# Mutating an antibody Fv against a response regulator receiver protein

The target is a response regulator receiver protein from Thermosphaera aggregans.

Target sequence: MVGNNIIVVTVGKGWVSSLASSEKLLVYDMDSRKILAEIPSPGINIDVLEDLLDEYDASILVSTSIPEESILAIEEGGVKIHIVKPVKLEEFLENL

Starting Fv, numbered sequentially along each chain: VH: QVQLVQSGAEVKKPGSSVKVSCKASGGSISDLALGWVRQAPGQGLEWVGSVIPLQGLKNYARKFQGRVTITADKSSNIAYMELTSLRFEDTAVYYCARAEGYYDESFGSYVLTGMDVWGQGTTVTVSS VL: QSALTQPPSASGSPGQSVTISCTGTYNRPGLKNYFSWYQQHAGKVPKLMIFEDSKRPSGVPDRFSGSKSGNTASLTVSGLQAEDEADYYCSSHQFPLLASVFGGGTKLTVL

Backbone model:
Amino acid sequence: MVGNNIIVVTVGKGWVSSLASSEKLLVYDMDSRKILAEIPSPGINIDVLEDLLDEYDASILVSTSIPEESILAIEEGGVKIHIVKPVKLEEFLENL
Amino acid sequence: QVQLVQSGAEVKKPGSSVKVSCKASGGSISDLALGWVRQAPGQGLEWVGSVIPLQGLKNYARKFQGRVTITADKSSNIAYMELTSLRFEDTAVYYCARAEGYYDESFGSYVLTGMDVWGQGTTVTVSS
Amino acid sequence: QSALTQPPSASGSPGQSVTISCTGTYNRPGLKNYFSWYQQHAGKVPKLMIFEDSKRPSGVPDRFSGSKSGNTASLTVSGLQAEDEADYYCSSHQFPLLASVFGGGTKLTVL
């Protein structure tokens, strides 16, 4: 299965954040290196999160932490979870 | 009370870019939720993208992804829509509009409800 | 990737009621939406007639009413008048996507 190269990043105050404390989701196309959207984060509302990930055919969810009870649902949707240390969003995107 | 006044008509060649402006009066552009909507001759309304500058939020219609950028400049009170790599099919009237919205505590998100104030439109013609 | 389907035309005689439908094909249960409706006379800018599915802005006559059932929104124009002849567009505002998808429009003719 070849997936899209779309990542979704949980963001708060201009930093990559935890899912629970995120203010927005950044939708980023790694092939074109373009931001596709910056939309309100659903936080830990996993049903909304799953539908947003499906809307963009996201392959990776980037966050500083994901609640353990949410991990299975996200991965069953075919989305890989990538945990990173807190970092400024601009810096994270430059190092992709 | 809020009014939106757009820049004048433009004639552009295929492959070029256009930047349409939308100046707000009666309110600050950064306090608004703005939508951009276009209408090709004899055709219907088509959403291009939306921005909520104060919240740092934006989204674009899939067909315009990669070619459109919507920005707002607080100091001039002007929003912009830039469309690149113009095609003949991009010939349309481009509208800016204020979208009404609020933060819905029960849904946990900012929601948009309708576009209640419209600019007069900017005709963009793509011609060789 | 939402699509909204409206009938391309509708008609009625003065004094009658006409209902225009707007049906979405997008079904994501975690996402929600509000419908809005716009009237556009030839050569004019669109005018908001209904927002939040069924609310009227100030200045819009109460003979314009909106409703929603499932993925279908309806605009009803009662007491039809000649000035109601225009194009009518529905829009679905999907959140948290900040997307505002339009239907193809309905040309309303007053016979």

Every structure and binding change here comes from a model's prediction for each variant, and none is measured.

## Round 1: VH asparagine 59 to arginine

Does a long, positive side chain suit this CDR-H2 position? Predicted affinity falls sharply. VH Asn59 rests against target Ala37 and Ile39 and hydrogen-bonds to Tyr56. Arginine keeps that bond and gains a salt bridge to target Glu55, but leaves Ala37. VH Lys58 and VL Arg28 lose their own salt bridges, so the new pairing seems to come at their expense.

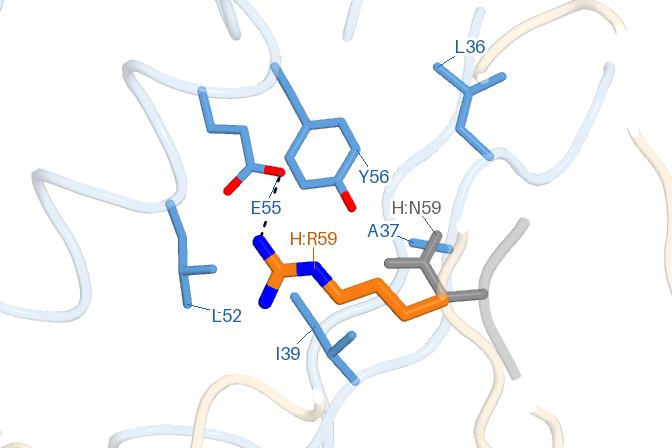
VH asparagine 59 (gray) to arginine (orange), with target Ala37, Ile39, Glu55 and Tyr56 in blue. The close-ups each come from a single predicted structure, whose polar contacts are dashed; the discussion ignores those that don't recur across predictions.

## Round 2: VH asparagine 59 to leucine

What about a nonpolar residue nearer asparagine's size? It ranks far lower, and the model cannot place the binder with confidence. Leucine's side chain cannot hydrogen-bond to target Tyr56, which may contribute, although arginine keeps that bond and also fares poorly.

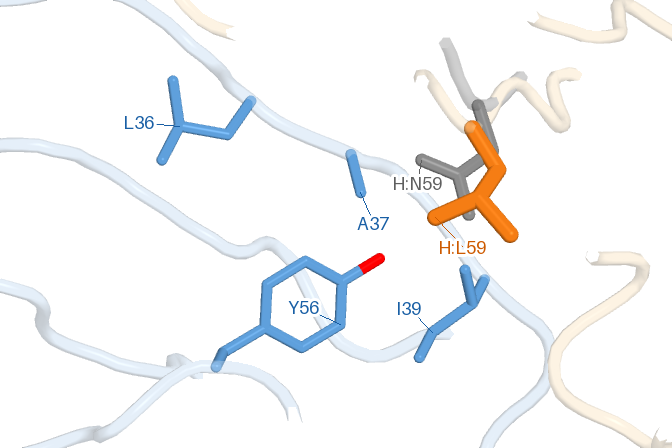
VH asparagine 59 to leucine, with target Ala37, Ile39 and Tyr56.

## Round 3: VL tyrosine 26 to glycine

What happens when CDR-L1 sheds an aromatic ring? Predicted affinity rises, and this variant replaces the starting design as the incumbent. Neither residue touches the target consistently, so contacts do not explain the gain. Glycine's flexibility might help the loop settle.

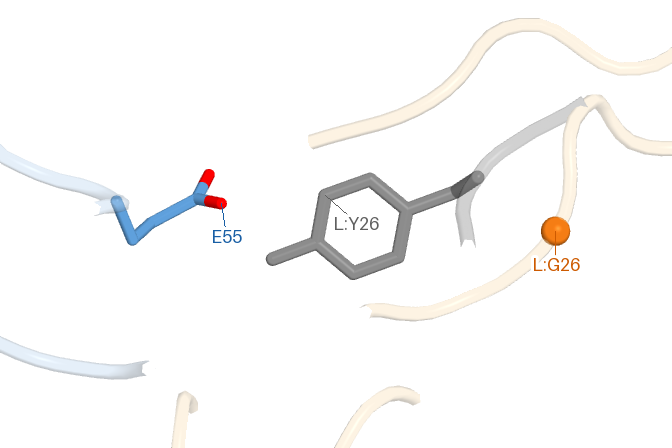
VL tyrosine 26 to glycine, with target Glu55.

## Round 4: VH leucine 57 to histidine

Can a polar ring stand in for this CDR-H2 leucine? It underperforms badly in silico. Both residues lie against target Lys24, Glu38, Ile39 and Pro40, so the contacts leave the drop unexplained. Perhaps this strand surface prefers a nonpolar partner.

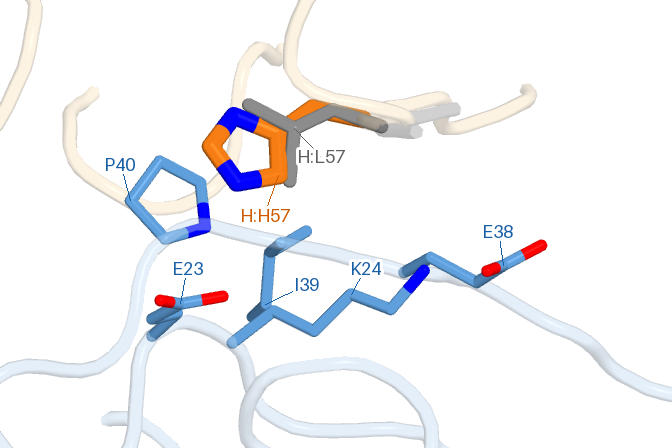
VH leucine 57 to histidine, with target Lys24, Glu38, Ile39 and Pro40.

## Round 5: VH leucine 57 to alanine

How does a small nonpolar residue fare there? It ranks lower. Of leucine's target partners, alanine reaches only Pro40, and neighboring VH Lys58 loses its packing and salt bridge with target Glu38. Taken with histidine, this suggests that both size and chemistry matter.

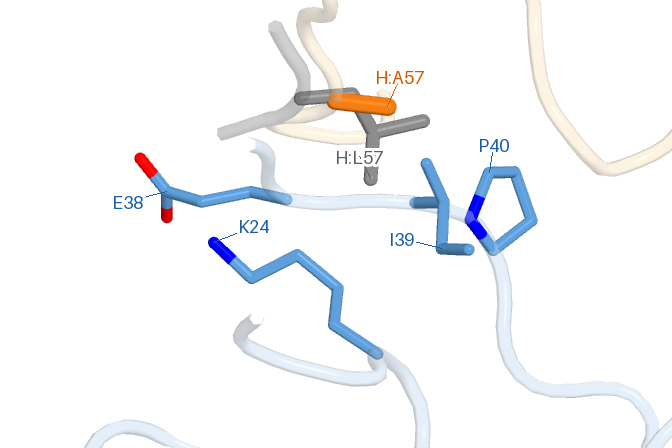
VH leucine 57 to alanine, with target Lys24, Glu38, Ile39 and Pro40.

## Round 6: VL arginine 28 to asparagine

What if this CDR-L1 residue becomes short and neutral? Predicted affinity falls steeply. VL Arg28 lies along the target's helical Asp51, Asp54 and Glu55, forming a salt bridge with Glu55. With asparagine, no reliable binding arrangement emerges. The acidic patch probably favors arginine's charge and reach.

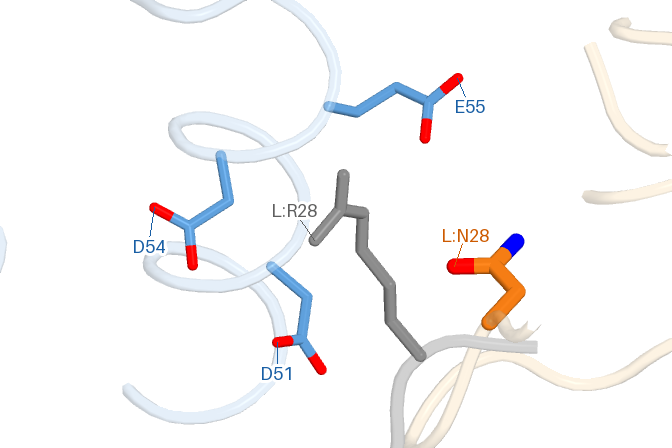
VL arginine 28 to asparagine, overlaid on the earlier pose, with target Asp51, Asp54 and Glu55.

## Round 7: VH phenylalanine 107 to tyrosine

Does adding a hydroxyl in CDR-H3 matter? The variant outperforms the incumbent in silico and is carried forward. Phenylalanine presses against target Val48, whereas tyrosine only grazes it, so the contacts offer no explanation. A more polar ring may suit a partly exposed position.

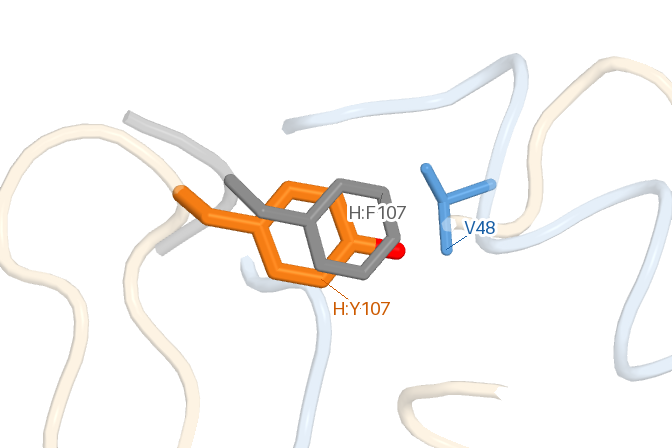
VH phenylalanine 107 to tyrosine, with target Val48.

## Round 8: VH asparagine 59 to phenylalanine

Would an aromatic ring suit this CDR-H2 site? The mutation ranks far lower. Phenylalanine keeps contact with target Ile39 but loses Ala37 and the hydrogen bond to Tyr56, though VL Arg28 gains a salt bridge to target Asp54. The site appears to want a residue both compact and polar.

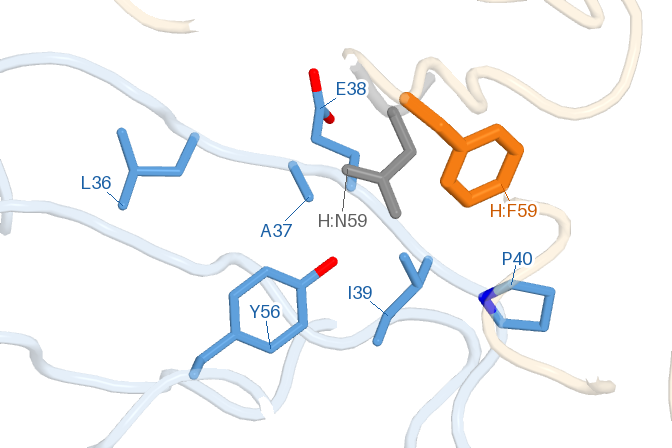
VH asparagine 59 to phenylalanine, with target Ala37, Ile39 and Tyr56.

## Round 9: VL leucine 97 to isoleucine

What does moving a side-chain branch do in CDR-L3? Predicted affinity falls a long way. Leucine nestles against target Leu52, Glu55 and Tyr56, while isoleucine merely brushes these and Ile39. VL Leu31 also loses contact with target Asp51. Branching nearer the backbone probably spoils the fit against the helix.

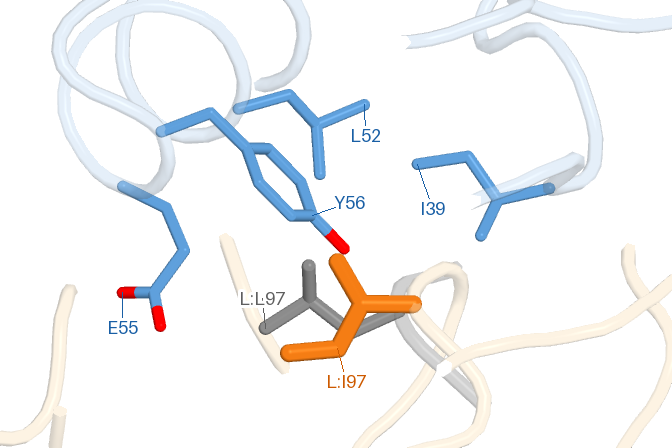
VL leucine 97 to isoleucine, with target Ile39, Leu52, Glu55 and Tyr56.

## Round 10: VL leucine 97 to tyrosine

How does a larger residue do in the same place? It underperforms heavily in silico. Tyrosine retains target Leu52 and Glu55 but loses Tyr56. Despite new contacts elsewhere, including a salt bridge from VL Arg28 to target Asp51, that arginine stops packing against Asp54 and Glu55. The ring seems to unsettle its neighbors.

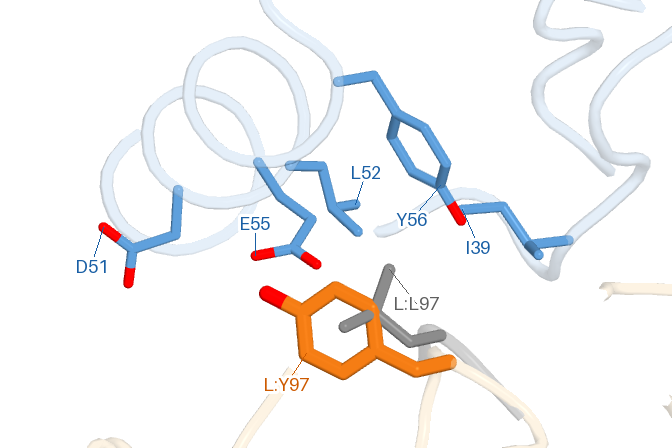
VL leucine 97 to tyrosine, with target Asp51, Leu52, Glu55 and Tyr56.

## Round 11: VL leucine 97 to phenylalanine

And the ring without its hydroxyl? This also ranks far lower than the incumbent. The modelled complex is too uncertain to compare with leucine's contacts, but the substitutions here together suggest that shape counts for more than hydrophobicity alone.

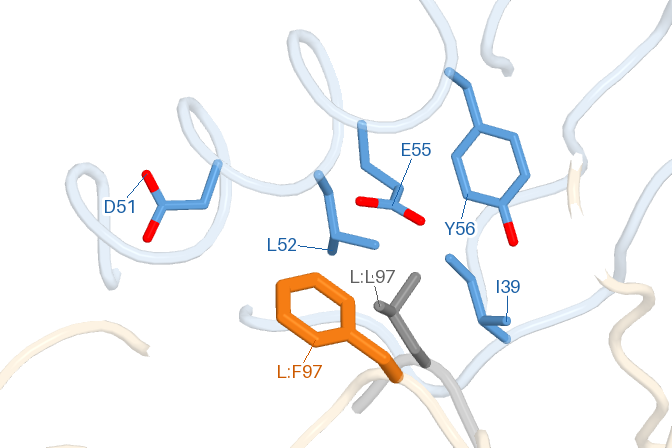
VL leucine 97 to phenylalanine, with target Leu52, Glu55 and Tyr56.

## Round 12: VL glycine 30 to serine

What does a small polar side chain do in CDR-L1? Predicted affinity rises, making this the new incumbent. Serine keeps glycine's backbone hydrogen bond to target Asp51, adds side-chain bonds to Asp51 and the backbone of Asp47, and sits against Asp47 and Val48. The hydroxyl plausibly anchors the loop to the acidic helix.

Elsewhere, VH Tyr107 now meets target Ser41 and Pro42, and VH Leu57 picks up target Glu38, while VL Leu31 leaves target Asp51.

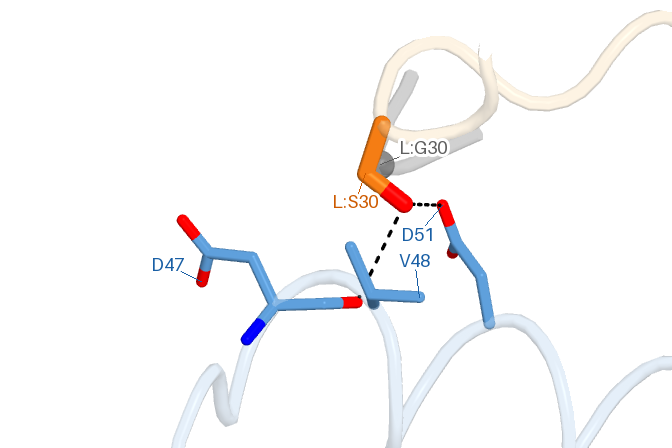
VL glycine 30 to serine, with target Asp47, Val48 and Asp51.

## Round 13: VH tyrosine 107 to arginine

Does positive charge suit this CDR-H3 position? The variant ranks much lower. Tyrosine leans on the target loop at Ser41 and Pro42, whereas arginine finds no lasting contact. That uncharged patch likely suits a ring better than a flexible, charged chain.

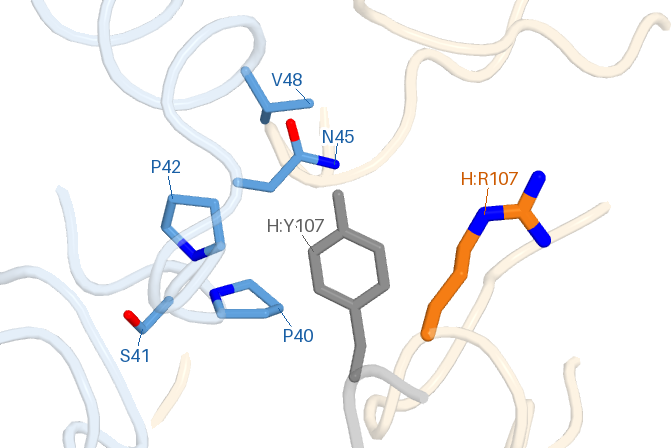
VH tyrosine 107 to arginine, with target Pro40, Ser41 and Pro42.

## Round 14: VH serine 109 to phenylalanine

What follows from adding bulk nearby in CDR-H3? Predicted affinity drops sharply. Serine touches target Pro40, but with phenylalanine the binder shifts, and the ring meets target Met30, Ile60, His82 and Leu96. VH Leu57 and Lys58 lose their packing with target Glu38, and the salt bridge there disappears. The ring may be too large for the original arrangement.

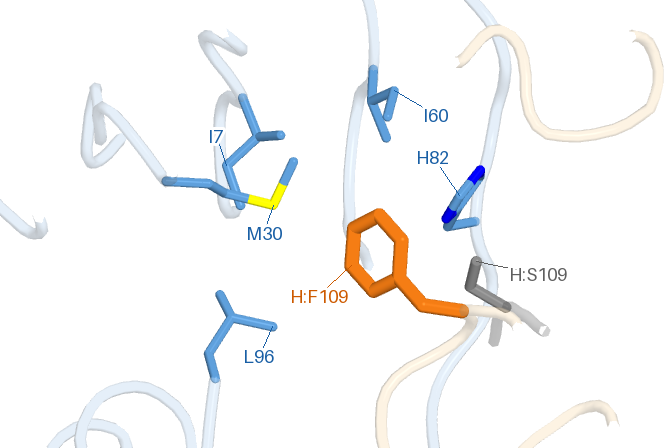
VH serine 109 to phenylalanine, with the old binder overlaid on the new pose beside target Met30, Ile60, His82 and Leu96.

## Round 15: VL phenylalanine 95 to valine

Is a smaller hydrophobic residue a match for this CDR-L3 site? It underperforms in silico. Phenylalanine reaches target Pro40, while valine has no stable partner. CDR-L1 gains contacts, but VH Tyr107 leaves the target loop and VH Gly66 loses its backbone hydrogen bond to target Lys34. Aromatic packing against proline may steady the wider interface.

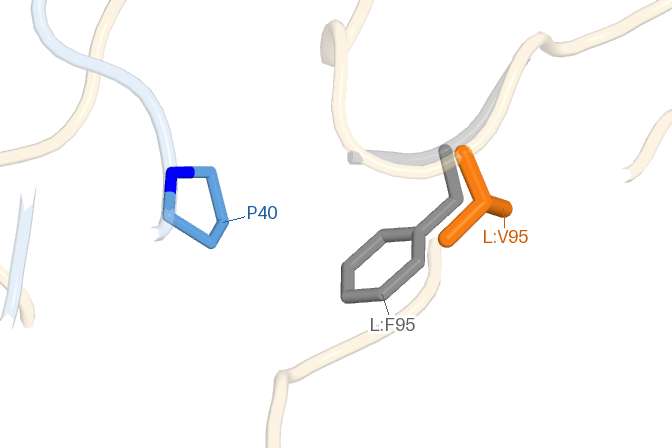
VL phenylalanine 95 to valine, with target Pro40.

## Round 16: VL proline 29 to lysine

What does another positive charge in CDR-L1 bring? Predicted affinity is essentially unchanged, and the incumbent stays. Both residues only skim target Asp51, though VL Arg28 gains a salt bridge to it. This position seems peripheral.

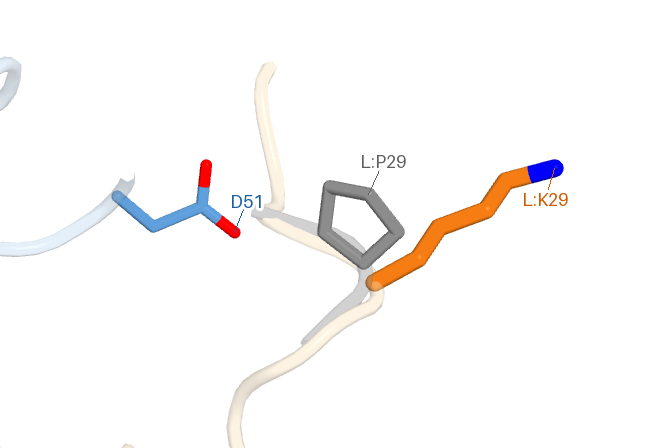
VL proline 29 to lysine, with target Asp51.

## Round 17: VL proline 96 to tryptophan

How does a broad ring compare with proline in CDR-L3? It ranks lower. Tryptophan keeps proline's contacts with target Pro40, Val48 and Leu52 and adds Ser41 and Pro42. However, VH Tyr107 loses those same loop residues and VH Ser109 loses target Pro40, suggesting that tryptophan displaces CDR-H3.

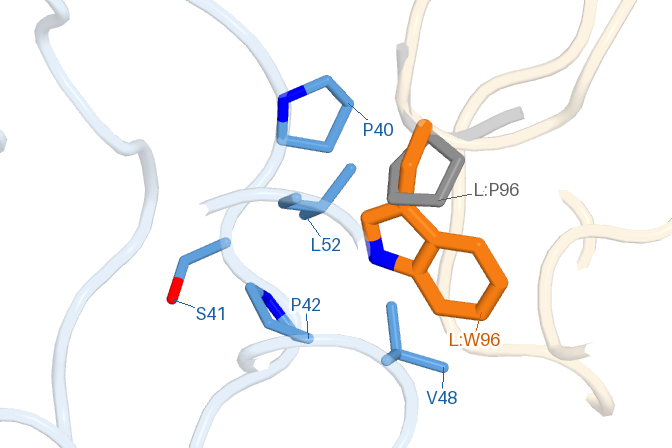
VL proline 96 to tryptophan, with target Pro40, Ser41, Pro42, Val48 and Leu52.

## The resulting design

The best design combines VL tyrosine 26 to glycine, VH phenylalanine 107 to tyrosine and VL glycine 30 to serine. It ranks far higher than the start, and its interface is predicted with confidence.

Final sequence: VH: QVQLVQSGAEVKKPGSSVKVSCKASGGSISDLALGWVRQAPGQGLEWVGSVIPLQGLKNYARKFQGRVTITADKSSNIAYMELTSLRFEDTAVYYCARAEGYYDESYGSYVLTGMDVWGQGTTVTVSS VL: QSALTQPPSASGSPGQSVTISCTGTGNRPSLKNYFSWYQQHAGKVPKLMIFEDSKRPSGVPDRFSGSKSGNTASLTVSGLQAEDEADYYCSSHQFPLLASVFGGGTKLTVL

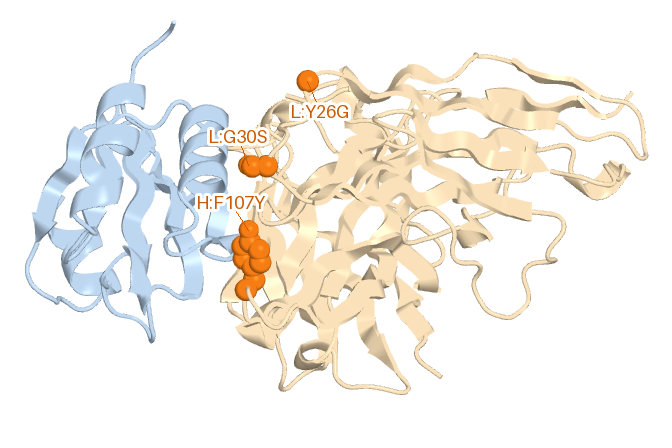
The final complex, with the target pale blue, the binder pale orange and the mutated side chains as orange spheres.

## What this target wants from a binder

Along the target's strands, the predictions favor nonpolar VH Leu57 against Ile39 and Pro40, positive VH Lys58 paired with Glu38, and compact, polar VH Asn59, which also bonds to the helical Tyr56.

On the acidic helix, they favor long, positive VL Arg28 at target Asp54 and Glu55, and small, hydrogen-bonding VL Ser30 at target Asp47 and Asp51. Target Leu52 and Tyr56 appear to need the particular shape of VL Leu97.

Around target Pro40, Ser41 and Pro42, the preferred partners are aromatic VL Phe95 and VH Tyr107, alongside small VL Pro96 and VH Ser109. Outside the contacts, glycine is favored over tyrosine at VL position 26.

The predictions argue against bulky rings at VH 59, VH 109, VL 96 and VL 97, against trimming VH Leu57, VL Arg28 or VL Phe95, and against arginine at VH 59 or VH 107. A new contact is best judged together with what its neighbors lose.